# Fitting a nanobody to a Marinobacter TPR repeat protein

How can a few loops grip a surface that is both greasy and charged? That was the problem posed by this site on a TPR repeat protein from Marinobacter, where aromatic and aliphatic side chains lie among acidic ones. Covering the former pays, but burying the latter without polar partners is costly.

The target sequence, possibly a single domain: MVHRFRPSWLSGLLVLLWLTGCAGPSVTPEAHPKPEPDPVKAAELAEQGKAAWDSGEADQAIEDWTQAVRLNPADATTINNLALALADRHDYEAAADFLKQGIAESPGVPELHYNLAVISELYLLDLKTALSQYRAYEALSTEEDADVAGWIADLKRRLEE

The starting nanobody: QVQLQESGGGLVQAGGSLRLSCAASGHLSSVYVMGWFRQAPGKEREFVGAIRLLGGSTSYADSVKDRFTISRDNAKNTVYLEMNNLKPEDTAVYYCAARSLFVLGFRGEEGYDYWGQGTQVTVSS

This is the structural model for those sequences.
């Protein structure tokens, strides 16, 4: 016999009830907002995220890398990859937020400043942050970057500095 | 899985110019730096230059700075190496390379996940 009255609403409600059933009383004692650092597990998740990314599983990569960064906030490489993956799917606010967190932990990593500057300038239209971050990148870089120097000069004119 | 195909190599007189192309195909959203390396006979492969796909900032080895320019055609997923004022010392196999993971710095080849097969550039005196 064919069940011709299984609407998608019932399937969605069943999934929701399962999820709400799992999210019943939120009195579970392990509900910590920030986990203890675990660099070994973080490295495993970072590698899993890379494998997912290379196979085209962008959502899985972002999930794995988000967990990795929570367990090792000092992993500037994984933070940078996470931010670029978020930017690739046009989630520029989240990308910038992770880059800011990465800069707070690893302020001496030039690439975090470069990417935050570019995202701020081109996608968030936050020119003050862009200028500040390009300057930080330039101060940290061991090499002259004529492109960034030109972008700084342009931003100074646009901001009348 | 990213595939890289170089083209544009050949023989050129000293002082001349060549433009190399690197066409990328496959899972391109995973690539955020593209670079050029070269290997002369009997020497180790060395960095030539790279471009960040986000924002387009470039970096060059000192030996080629002011003579070589990297550019990108966003519509064609192609990166170019324009080589001007070529010298016999520029004779090498030129490789295109790409990174899907950021490693701090981009001059070391160990950070590049994907490589082309190379194109020969020969500069005669």
């Amino acid at each position: 016999m064919v069940h011709r009255f299984r609407p998608s609403w019932l399937s969605g409600l069943l999934v929701l009830l399962w999820l709400t059933g799992c999210a019943g009383p939120s009195v579970t004692p392990e509900a910590h907002p920030k986990p203890e650092p675990d660099p070994v597990k973080a490295a495993e998740l970072a590698e899993q995220g890379k494998a997912a990314w290379d196979s085209g599983e962008a959502d899985q990569a972002i999930e794995d890398w988000t967990q990795a960064v929570r367990l090792n906030p000092a992993d500037a490489t994984t933070i940078n990859n996470l931010a670029l993956a978020l930017a690739d799917r046009h989630d520029y606010e989240a990308a910038a937020d992770f880059l800011k967190q990465g800069i707070a932990e690893s302020p001496g990593v030039p690439e975090l400043h470069y990417n935050l500057a570019v995202i701020s300038e081109l996608y968030l239209l936050d020119l003050k942050t862009a200028l500040s971050q390009y300057r930080a990148y330039e101060a940290l870089s061991t090499e002259e970057d004529a492109d960034v120097a030109g972008w700084i000069a342009d931003l100074k004119r646009r901001l009348e500095e | 899985q990213v595939q890289l195909q170089e083209s544009g190599g050949g023989l050129v007189q000293a002082g001349g110019s060549l433009r190399l192309s690197c066409a990328a195909s496959g899972h391109l959203s995973s690539v955020y730096v593209m670079g050029w390396f070269r290997q002369a006979p009997g020497k180790e492969r060395e960095f030539v230059g790279a471009i960040r796909l986000l924002g387009g900032s470039t970096s060059y080895a000192d030996s080629v700075k002011d003579r070589f320019t990297i550019s990108r055609d966003n519509a064609k997923n192609t990166v170019y190496l324009e080589m001007n004022n070529l010298k016999p010392e520029d004779t090498a196999v030129y490789y295109c390379a790409a990174r899907s993971l950021f490693v701090l710095g981009f001059r070391g080849e160990e950070g590049y996940d994907y490589w082309g097969q190379g194109t020969q550039v020969t500069v005669s005196s």

Numbering runs sequentially along each chain, without an antibody scheme. Every structure and outcome here was computed, so treat the effects as plausible but untested. Each step applied swaps to the working design, the best nanobody up to then.

## 1. R52F and R107P

Following R52F and R107P, predicted binding was greatly reduced, with no reliable pose. In CDR2, R52 had formed salt bridges with target E111 and D145, hydrogen-bonded to Y137 and leaned on Y114. In CDR3, R107 had paired with target E143. Losing positive charge against these acids may explain the drop. We discarded both swaps.

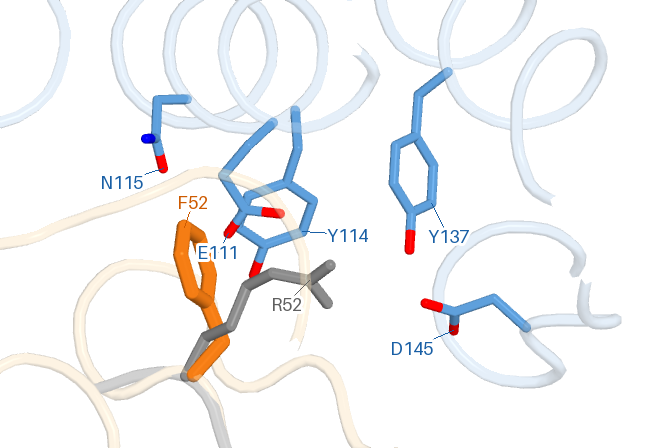
R52F overlaid on the earlier pose near target E111, Y114, Y137 and D145, with the old side chain gray, the new orange and target residues blue. The close-ups each come from a single predicted structure, whose polar contacts are dashed; a bond that most other predictions lack is treated as absent in the text.

## 2. M34V and L101F

With M34V and L101F applied, modelled binding was enhanced, and this became the working design. Position 34 made no lasting contact either way. In CDR3, L101 had rested against target K50, W65 and N81; phenylalanine kept K50 and N81, while binder Y32 gained a hydrogen bond to target E111. The ring may fit better, though neither swap was tested alone.

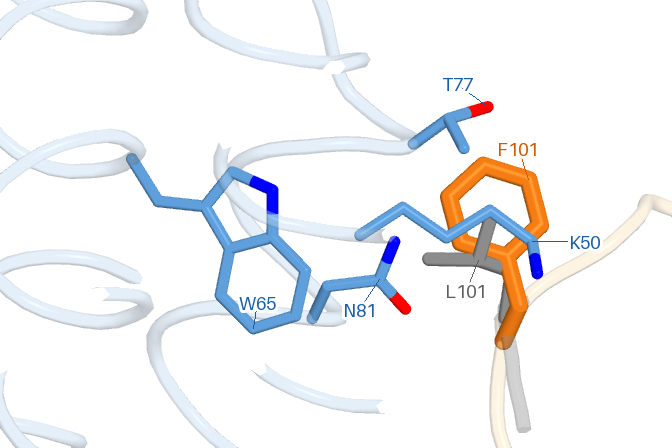
L101F beside target K50, W65, T77 and N81.

## 3. S30D and D113T

The S30D, D113T variant was predicted to bind about equally and was not kept. In CDR1, S30 had lain against target W53 with a backbone hydrogen bond; aspartate only grazed W53 and D54. T113 gave up a salt bridge to target K50 but also escaped the like charge of D54, perhaps an even trade.

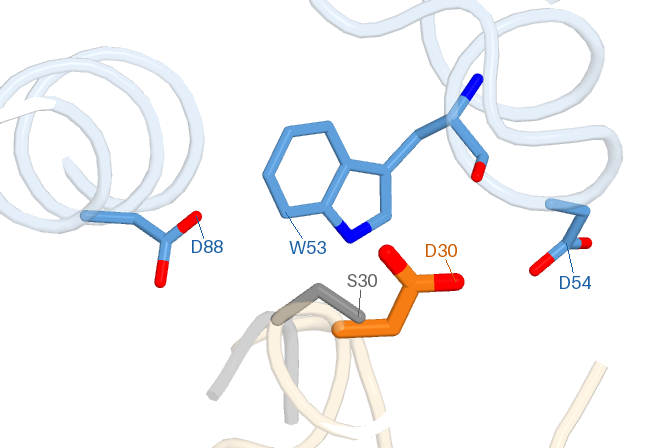
S30D near target W53, D54 and D88.

## 4. S30Q and R107E

Following S30Q and R107E, predicted binding was essentially unaltered, so the working design stood. Q30 lay against target W53 and hydrogen-bonded to its backbone. E107 replaced the salt bridge to target E143 with like charges, and the pose shifted, breaking several contacts, including binder D113's bridge to K50. Apparently neither bridge was essential.

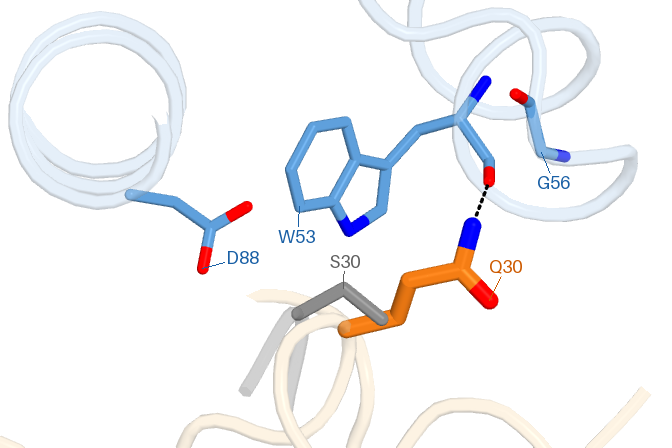
S30Q near target W53, G56 and D88.

## 5. L54I and G55D

With L54I and G55D applied in CDR2, computed binding was much reduced, and no pose was trustworthy. L54 had nestled against target N115, V118 and I119, its backbone hydrogen-bonded to Y114; G55 had skimmed Y114, V118 and W151. Altered branching, or a charge beside that greasy patch, could be responsible. Both were dropped.

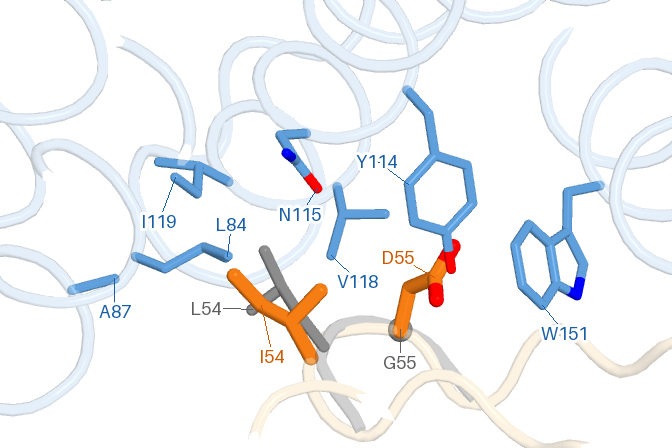
L54I and G55D overlaid on the earlier pose near target Y114, V118, I119 and W151.

## 6. V31L and G111N

The V31L, G111N variant was predicted to bind better and became the working design. Neither position, in CDR1 and CDR3 respectively, held the target before or after. Binder F101 gained packing against target D54, and D113 lost its bridge to K50. Any benefit seemed indirect, perhaps through loop shape.

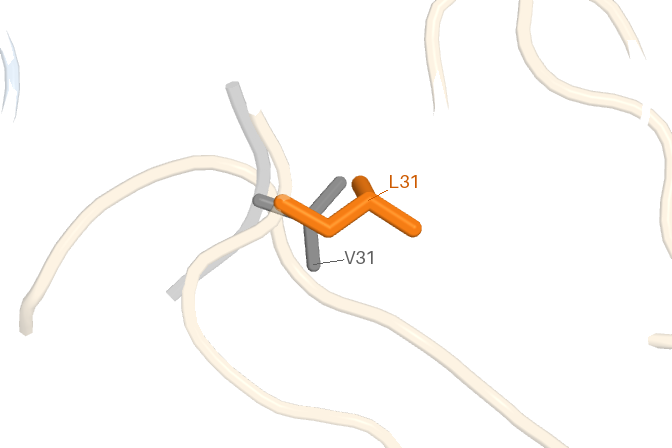
V31L, with no target residue close enough to draw.

## 7. F106P and G108S

Following F106P and G108S in CDR3, predicted binding was reduced, and we kept neither. F106's faint touch on target E143 vanished, and position 108 stayed out of contact. Binder Q1, H27 and L31 found new contacts, but Y32 left target L84, and T58 and Y60 left A146. A stiffer loop may have seated the nanobody differently.

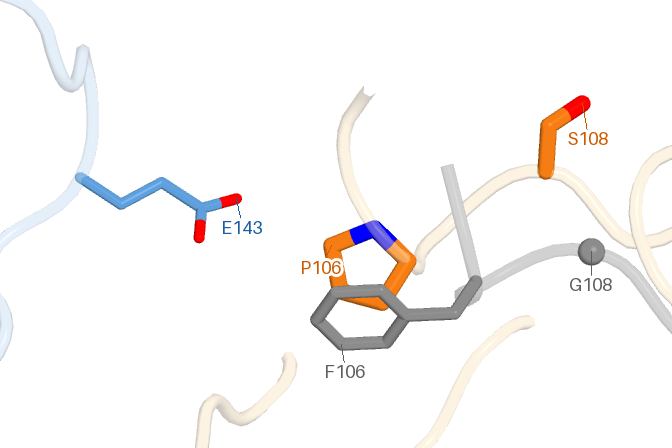
F106P and G108S near target E143.

## 8. R52Y, S59G and F101R

With R52Y, S59G and F101R applied, binding was expected to be far weaker, with no dependable pose. S59 had merely brushed target E144. But tyrosine could not replace R52's salt bridges, and arginine brought positive charge where F101 had lain against target K50, W53 and D54. Either could have hurt, and the variant was discarded.

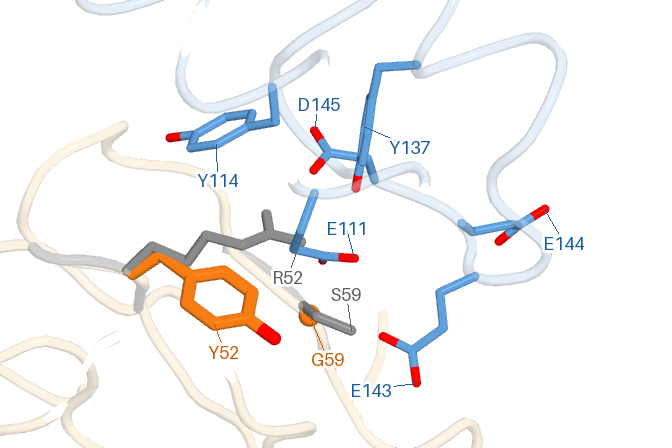
R52Y and S59G overlaid on the earlier pose near target E111, Y137, E144 and D145.

## 9. F101M and Y114N

The F101M, Y114N variant was predicted to bind worse and was set aside. M101 touched target K50 and N81, losing the ring's contacts with W53 and D54. The binder's own Y114, in CDR3, had grazed target D54; asparagine made no lasting contact. A flexible chain may cover this surface less well than a ring.

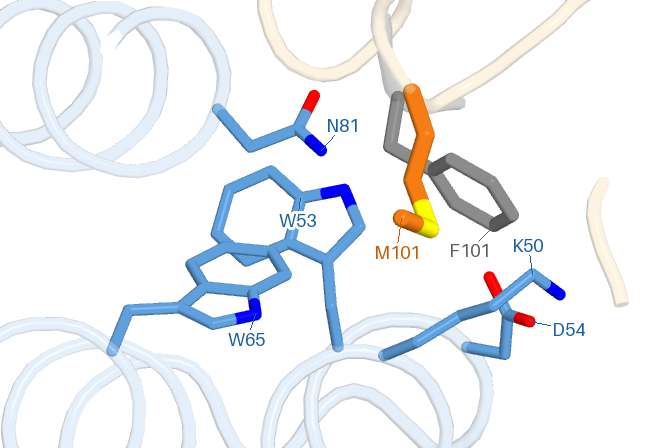
F101M among target K50, W53, D54, W65 and N81.

## 10. L31I and L104Y

Following L31I and L104Y, predicted binding was about the same, and neither was retained. Neither loop position engaged the target before or after, which may explain the tolerance, although binder F101 slipped off target D54.

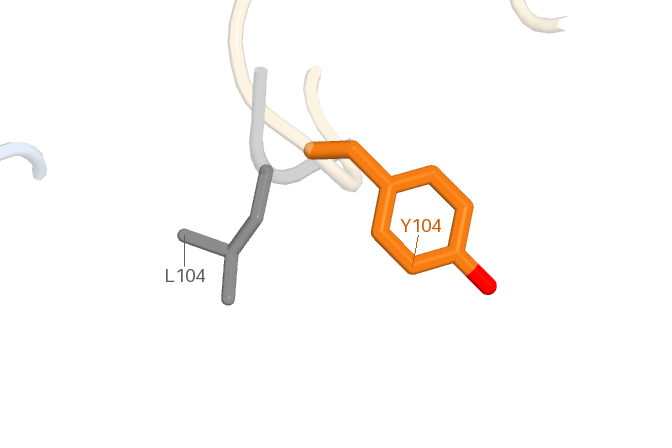
L104Y, with the old binder overlaid on the new pose and no target residue close enough to draw.

## 11. Y32I, G55P and S100G

With Y32I, G55P and S100G applied, modelled binding was sharply reduced, leaving no credible pose. Y32 had covered target L84, G55 had sat beside V118 and W151, and S100 had hydrogen-bonded to W53 and D54. Position 55 may need glycine's small size, but all three CDRs changed, so blame was unclear. None was kept.

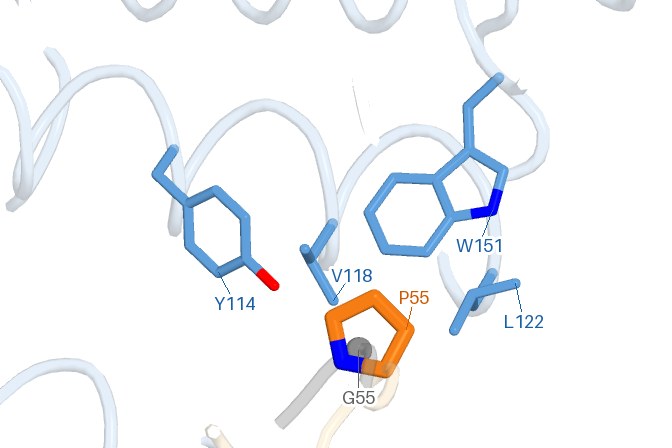
G55P near target Y114, V118, L122 and W151.

## 12. R52M and Y114W

The R52M, Y114W variant was expected to bind far worse and was rejected. M52 still lay against target Y114 but lost arginine's links to E111, D145 and Y137. Binder W114 grazed target D54, as tyrosine had. The pose shifted, releasing target E144 and A146. This suggested that position 52 needs more than greasy bulk.

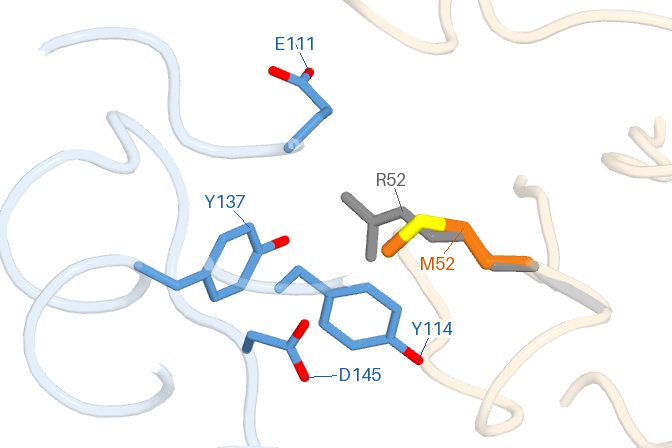
R52M among target E111, Y114, Y137 and D145.

## 13. R52E and L54N

Following R52E and L54N, predicted binding was greatly reduced, and the pose was unresolved. Glutamate put negative charge where arginine had met target E111 and D145. Asparagine put a polar group where leucine had covered target L84, V118 and I119. Both looked chemically mismatched, and we dropped them.

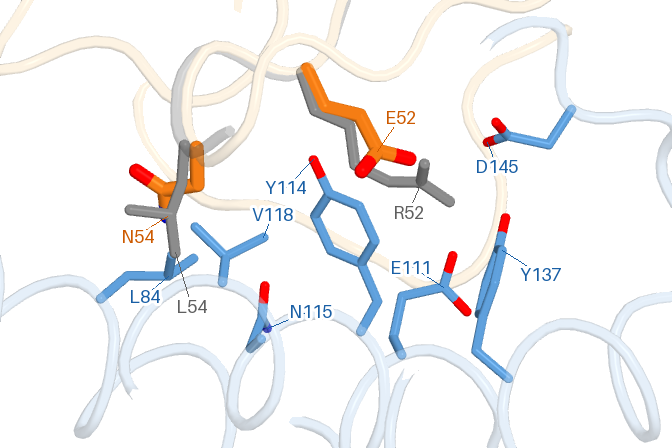
L54N and R52E overlaid on the earlier pose near target E111, V118 and D145.

## 14. S59T and L104F

With S59T and L104F applied, computed binding was maintained, and the working design stayed. In CDR2, T59 turned serine's glancing contact into hydrogen bonds with target E143 and the backbone of E144. F104 reached target V109, which leucine had not. Extra contacts brought no evident gain.

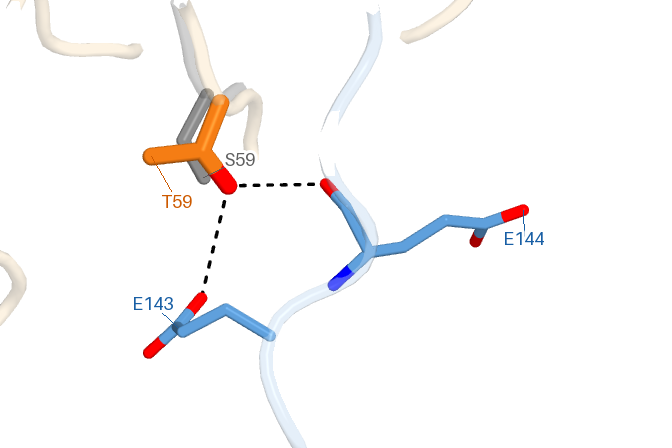
S59T beside target E143 and E144.

## 15. L28T, R99I and L104G

The L28T, R99I, L104G variant was predicted to bind better and became the working design. None of these positions held the target before or after. Binder H27 gained target G56 and F101 gained T77, while L54 left L84, and T58 and Y60 left A146. The loops may have settled differently, but the contacts did not single out a cause.

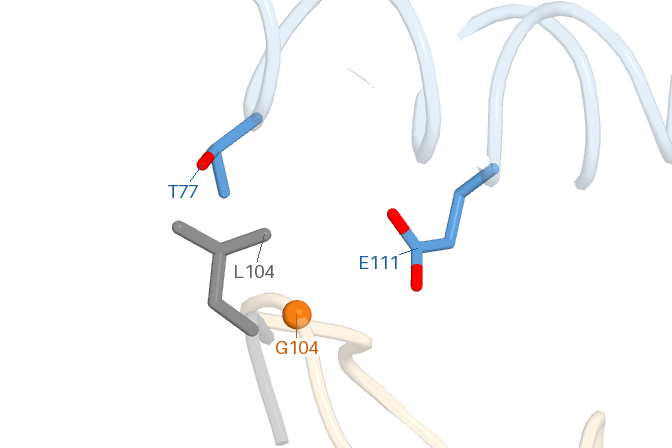
L104G near target T77 and E111.

## 16. L54S and G104L

Following L54S and G104L, predicted binding was much reduced, with no convincing pose, and both were dropped. Position 104 had been out of contact, and earlier designs had tolerated leucine there. Suspicion therefore fell on serine, likely too small and polar to cover target V118 and I119 as L54 had.

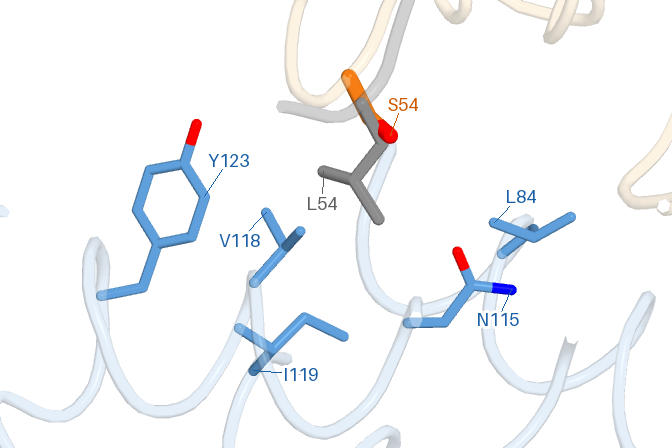
L54S overlaid on the earlier pose near target N115, V118 and I119.

## What this target wants

The best design came from step 15 and carried L28T, V31L, M34V, R99I, L101F, L104G and G111N. Its modelled interface was confident, and it was predicted to bind far better than the start.

Its sequence: QVQLQESGGGLVQAGGSLRLSCAASGHTSSLYVVGWFRQAPGKEREFVGAIRLLGGSTSYADSVKDRFTISRDNAKNTVYLEMNNLKPEDTAVYYCAAISFFVGGFRGEENYDYWGQGTQVTVSS

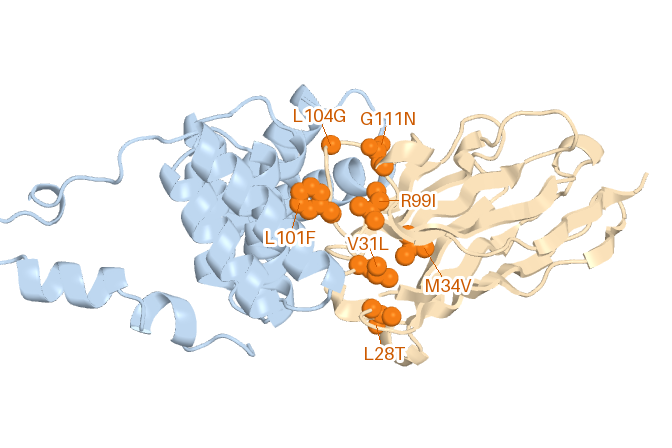
The final complex, with the target pale blue, the binder pale orange and changed side chains as orange spheres.

The predictions favored an intact CDR2: arginine at 52 facing the target's acids, leucine at 54 on V118 and I119, and glycine at 55. Every variant altering these fared far worse, though always with accompanying swaps. In the final model, R52 held target Y114 and Y137 without its earlier salt bridges, so its hydrogen bonding may matter alongside its charge. Binder S57 and T58 supplied polar partners for target D145 and D147.

Elsewhere, the models favored aromatic cover: binder F101 against target K50, W65, T77 and N81, F102 against E111, and Y32 against W53 and L84. Positions 30, 104, 107 and 113 were more forgiving. The predictions argued against removing arginine at 52, reshaping or polarizing leucine at 54, crowding position 55, or assuming that an added contact means tighter binding.